Redesigning a minibinder against a bacterial DUF2171 domain-containing protein

Target sequence: MSDVSKVREHMDVISSDHKSVGKVDHLDGAKIKLTRQSSPDGEHHHFIPTTWIGRVDQHVHLNRTGADVTAHWEHEARSAVQSR

Starting binder sequence: SSPLDILRAIVRAAERVRSPTAAMLVRFGASGFVFTHARRLSPAERRRVFRVFRRAIRRLRRRARRDPELRRYHRFLAGLFRDALEDVRRAARQ

All structures and outcomes here are computed predictions, and none has been measured in a laboratory.

1. Pro20Trp + Arg27Asn + Ser31Tyr + Phe35Asn changes helix 2 of the starting design, the initial reference. Pro20 rests on target Pro40, Arg27 and Ser31 hydrogen-bond to the backbone of target Ser20, and Phe35 lies against target His18. The variant ranks far worse. It has no reliable placement on the target, and the changes cannot be judged separately.

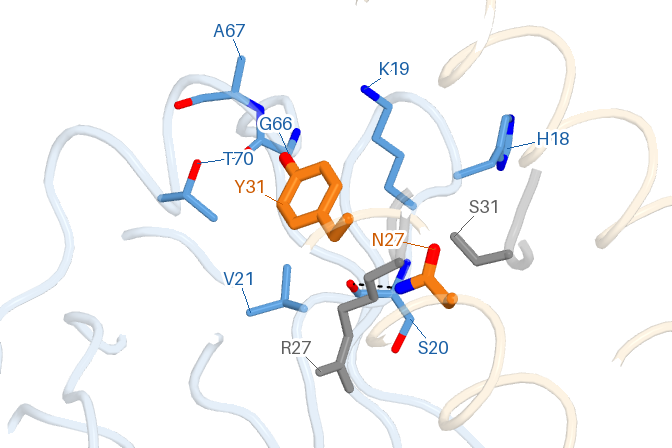
Arg27Asn and Ser31Tyr near target Lys19, Ser20 and Thr70, with old side chains gray, new ones orange and target residues blue. Only one of the repeated predictions is pictured each time, with dashes for its possible hydrogen bonds; the discussion ignores those that don't recur across predictions.

2. Met24Tyr + Ser31His + Phe35Ser + Arg72Leu replaces residues that touch, respectively, target Pro40, Thr70 and Trp73; Lys19 and Ser20; His18; and Asp41. Computed binding goes down sharply, leaving the pose uncertain. Crowding at binder positions 24 and 31, or loss of the ring at 35, could contribute.

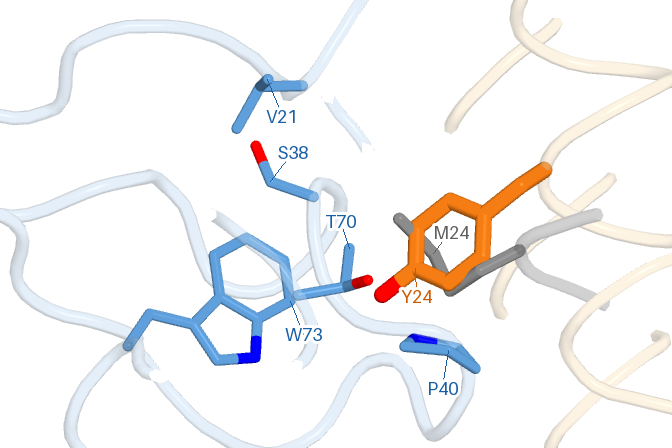
Met24Tyr beside target Pro40, Thr70 and Trp73.

3. Glu86Arg reverses a charge in helix 4, where Glu86 makes no lasting contact with the target. This variant ranks better and becomes the reference. Arg86 has no lasting contact either, so direct interactions do not explain the gain; longer-range electrostatics might.

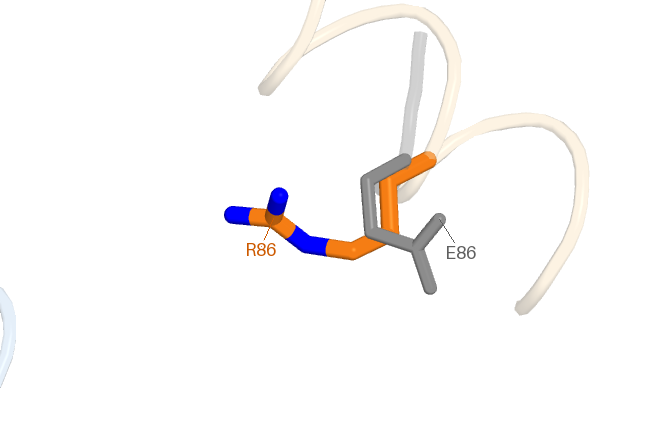
Glu86Arg, with no target residue near enough to draw.

4. Glu15Leu puts a hydrophobic side chain in helix 1, replacing one that has no persistent target contact. The modelled interface deteriorates severely, and the binder's placement becomes unreliable. Contacts offer no explanation, though the glutamate may support the binder's own fold.

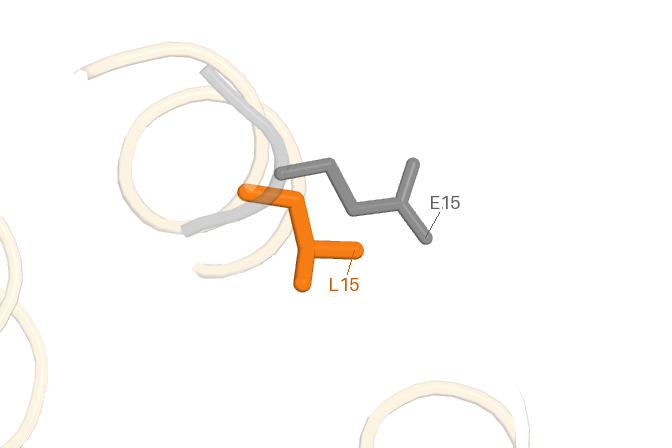
Glu15Leu laid onto the reference pose, with no target residue close enough to show.

5. Arg27Asn + Arg90Glu involves helices 2 and 4. Arg27 now hydrogen-bonds to target Ser20, including its backbone, and lies against target Ser20 and Val21, while Arg90 has no steady partner. Predicted binding is improved, and both changes carry forward. Asn27 keeps the backbone hydrogen bond, suggesting that a short amide suffices, and Glu90 makes no steady contact. Elsewhere, binder Asp83 gains a salt bridge to target Lys23, and binder Met24 loses touch with target Trp73. Neither change can be credited alone.

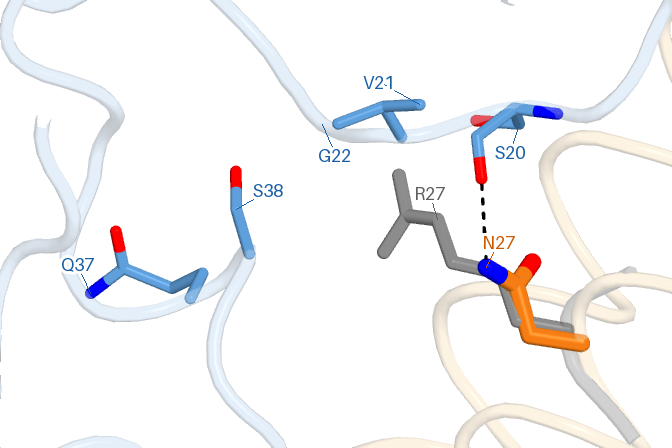
Arg27Asn near target Ser20, Val21 and Ser38.

6. Met24Gln + Phe28Pro alters successive turns of helix 2. Met24 touches target Pro40 and Thr70, and Phe28 sits against target Lys19, Gly66 and Thr70. The pair is computed to be strongly unfavorable, with no dependable pose. Proline is the likelier cause, since it removes a broad aromatic surface and tends to disrupt a helix.

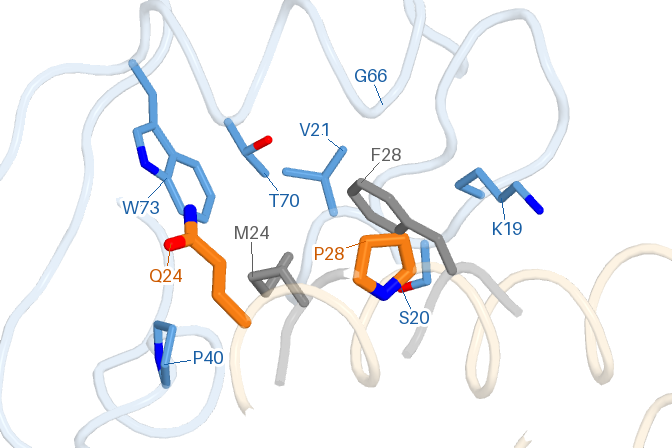
Met24Gln and Phe28Pro near target Lys19, Pro40, Gly66 and Thr70.

7. Met24Gln alone swaps the methionine against target Pro40 and Thr70 for a polar residue of similar length. Predicted binding is essentially unchanged, and the reference stays. Gln24 keeps only the contact with target Thr70. Methionine thus seems dispensable, which points to Phe28Pro as the problem in the previous variant.

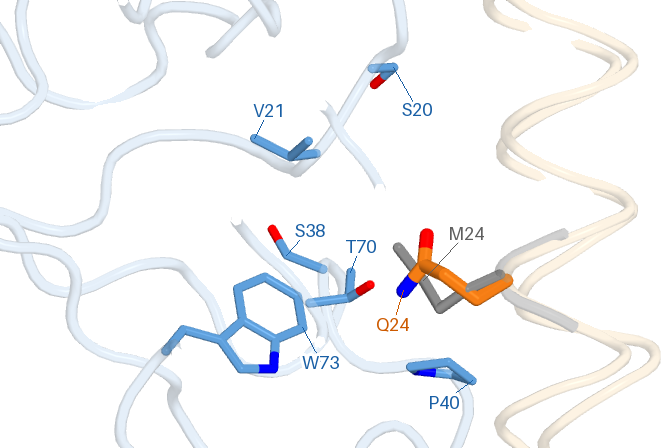
Met24Gln with target Pro40, Thr70 and Trp73.

8. Gly32Arg + Phe35Ile changes the part of helix 2 facing target His18. Gly32 only grazes target His18 and Lys19, whereas Phe35 rests on the histidine. The variant ranks much worse and cannot be placed with confidence. Arginine may be repelled by target Lys19, and isoleucine lacks a flat face to offer the histidine ring.

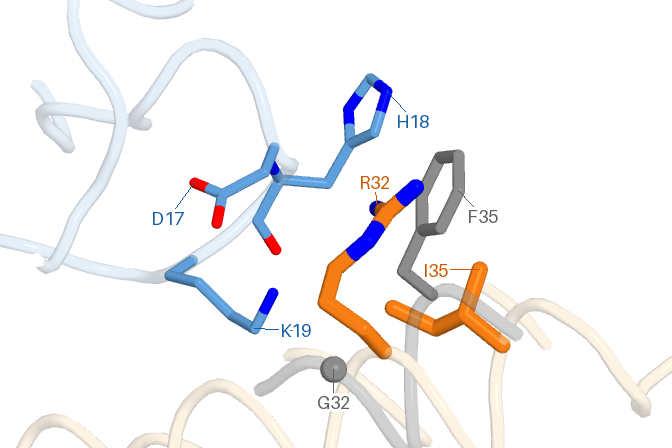
Gly32Arg and Phe35Ile laid onto the reference pose beside target Asp17, His18 and Lys19.

9. Ser31His + Phe35Leu replaces the serine that nestles against target Lys19 and Ser20, bonding to the latter's backbone, and the phenylalanine on target His18. Predicted binding is greatly reduced, and no clear pose emerges. Histidine may be too bulky for the serine's site, but the ring at binder position 35 is lost as well.

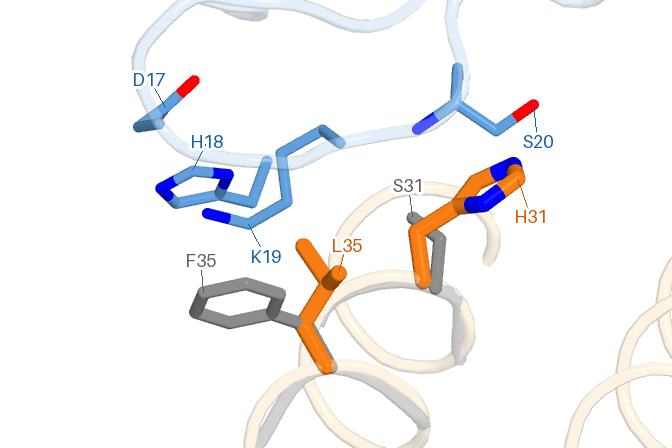
Ser31His and Phe35Leu laid onto the reference pose near target His18, Lys19 and Ser20.

10. Ala23Ile + Asn27His + Phe28Asn + Phe76Ser spans helices 2 and 4. Ala23 touches target Pro40, and Asn27 bonds to the backbone of target Ser20. Phe28 covers target Lys19, Gly66 and Thr70, while Phe76 lies along target Ser38, Ser39 and Pro40. The modelled interface deteriorates badly, leaving no trustworthy arrangement. Trading both phenylalanines for small polar residues probably removes much of the packing, although no change is isolated.

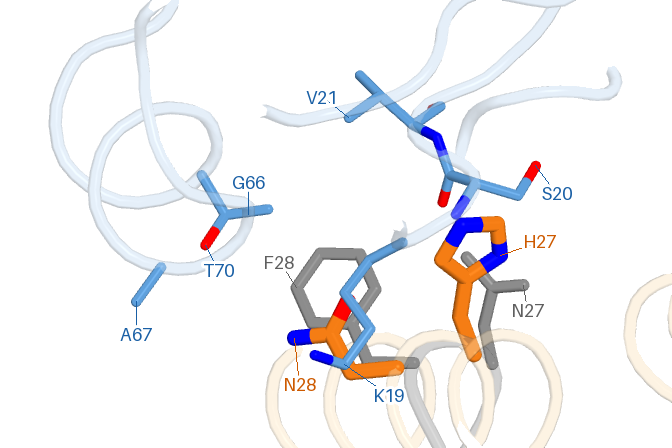
Phe28Asn and Asn27His laid onto the reference pose near target Lys19, Ser20, Gly66 and Thr70.

11. Phe28Leu + Phe35Glu replaces the ring on target Lys19, Gly66 and Thr70 and the ring on target His18. Computed binding goes down steeply, and the binder's position is unresolved. Leucine may cover too little surface, or glutamate may substitute poorly for ring packing.

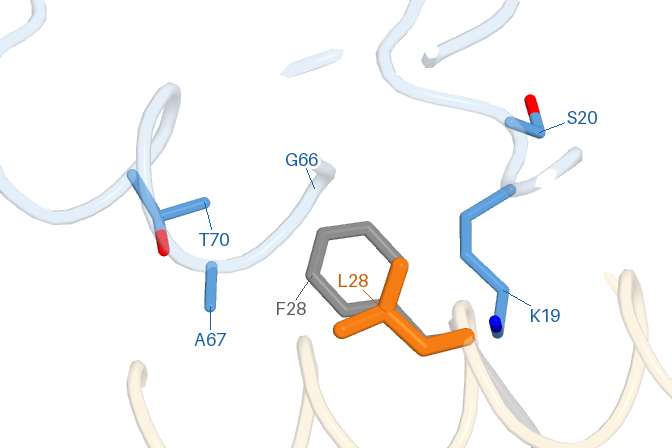
Phe28Leu laid onto the reference pose by target Lys19, Gly66 and Thr70.

12. Phe35Val, by itself, puts a small branched residue in place of the ring against target His18. It ranks far worse, again without a credible pose. Valine probably cannot reproduce the ring's contact, and it also suits helices less well. Losing Phe35 could therefore account for the earlier combinations that replaced it, so their other changes remain unjudged.

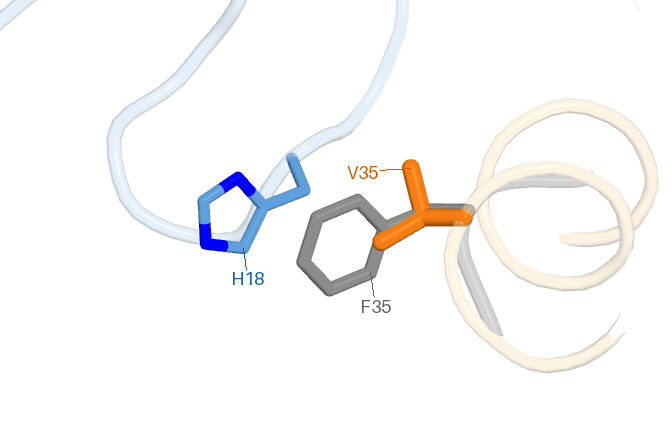
Phe35Val laid onto the reference pose next to target His18.

13. Ala23Trp + Phe76Leu enlarges one neighbor of target Pro40 and shrinks another. Ala23 touches that proline, and Phe76 spans target Ser38 to Pro40. Together the changes are computed to be very unfavorable, and the docking is uncertain. Tryptophan may crowd the target loop, or leucine may leave it poorly covered.

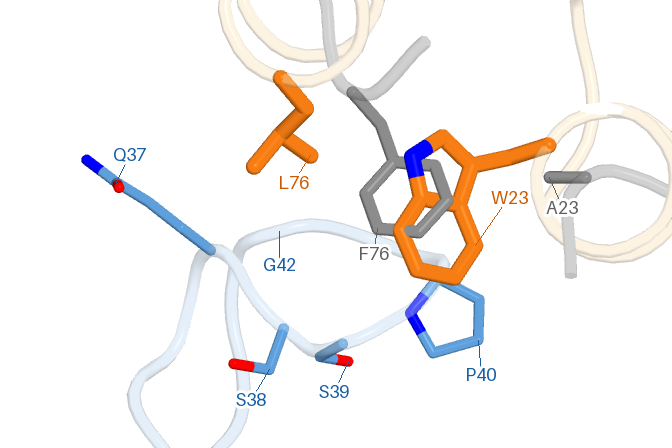
Phe76Leu and Ala23Trp beside target Ser38, Ser39 and Pro40.

14. Pro20Ala + Met24Gln + Leu80Ala + Asp87Phe again involves helices 2 and 4. Pro20 and Met24 touch target Pro40, Met24 also meets target Thr70, and Leu80 and Asp87 have no regular target contacts. The modelled interface improves greatly, making this the new reference. Ala20 stays on target Pro40, Gln24 keeps target Thr70, and Ala80 makes no steady contact. Phe87 now lies against target Asp12, Ser20 and His59. Binder Phe28 also reaches target Ser20 and binder Phe35 reaches target Ile14, though binder Asp83 comes close to the like charge of target Asp12. Replacing an acid near that aspartate with a ring that extends the interface plausibly helps, but only Met24Gln has been tried alone, with little effect.

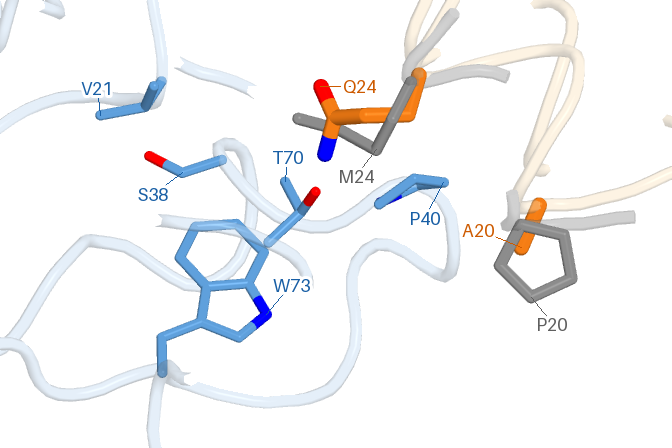
Met24Gln and Pro20Ala near target Pro40, Thr70 and Trp73.

15. Ala20Val + Gly32Phe + Arg82His + Phe87Trp adds bulk at several sites. Ala20 touches target Pro40, Gly32 skims target His18 and Lys19, Arg82 is near the like charge of target Lys23, and Phe87 rests on target Asp12, Ser20 and His59. The variant ranks about level with the reference and is not kept. Val20 retains target Pro40, which binder Gln24 now touches too. Phe32 meets target Lys19 and forms a backbone-to-backbone hydrogen bond with target His18, while His82 has no steady contact. Trp87 hydrogen-bonds to target Asp12 and still touches target Ser20, but loses target His59. These sites appear tolerant, although gains and losses may cancel.

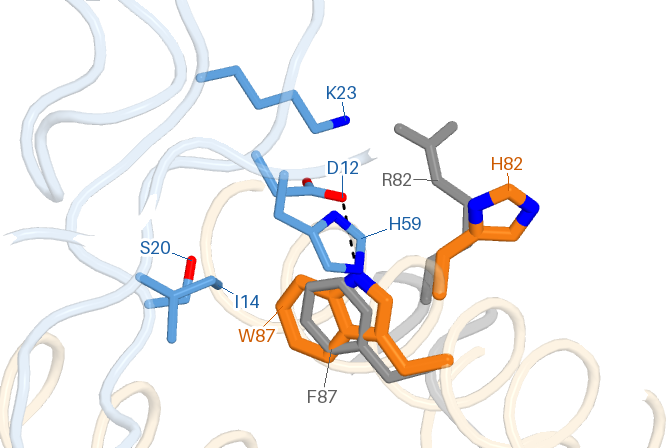
Phe87Trp and Arg82His with target Asp12, Ser20, Lys23 and His59.

16. Phe35Tyr adds a hydroxyl to the ring that now touches target Ile14 and His18. Predicted binding is about unchanged, so the reference stands. Tyr35 lies against target His18 and hydrogen-bonds to it, but the contact with target Ile14 disappears, as does that between binder Phe28 and target Ser20. Set beside valine, this suggests that the aromatic ring is what matters.

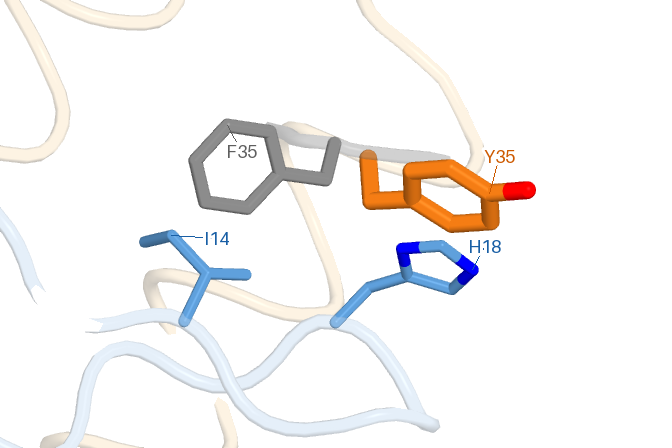
Phe35Tyr beside target Ile14 and His18.

The best design is variant 14, which carries Pro20Ala + Met24Gln + Arg27Asn + Leu80Ala + Glu86Arg + Asp87Phe + Arg90Glu. It ranks far better than the start, and its interface is predicted with confidence.

Final sequence: SSPLDILRAIVRAAERVRSATAAQLVNFGASGFVFTHARRLSPAERRRVFRVFRRAIRRLRRRARRDPELRRYHRFLAGAFRDALRFVREAARQ

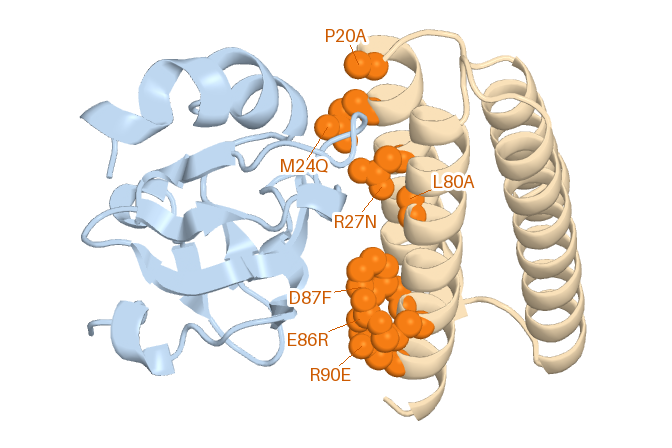
The whole final complex, with the target pale blue, the binder pale orange and side chains that differ from the start as orange spheres.

Against this target, the predictions favor aromatic rings spread along helices 2 and 4. The firmest evidence is at binder position 35, where phenylalanine or tyrosine meets target His18. Binder Phe28 covers target Lys19 to Val21, Gly66 and Thr70, binder Tyr73 and Phe76 lie against target Pro40, and binder Phe87 reaches target Asp12, Ser20 and His59.

Compact polar residues suit the backbone of target Ser20, which binder Asn27 and Ser31 both hydrogen-bond. Binder position 20 accepts proline, alanine or valine, and position 24 methionine or glutamine. In the final model, binder Asp83 and Arg86 form salt bridges with target Lys23 and Asp12, respectively, and binder Glu90 hydrogen-bonds to target His59. Each also sits near a like charge, so this patch seems to suit a mixture of charges.

The predictions argue against losing the ring at binder position 35, and against leucine at 15 despite its lack of steady target contact in the reference. Proline at 28 is very likely harmful. Other replacements of Phe28 or Phe76, and bulky residues at 23 or 31, also warrant caution, though they were tried only in combination.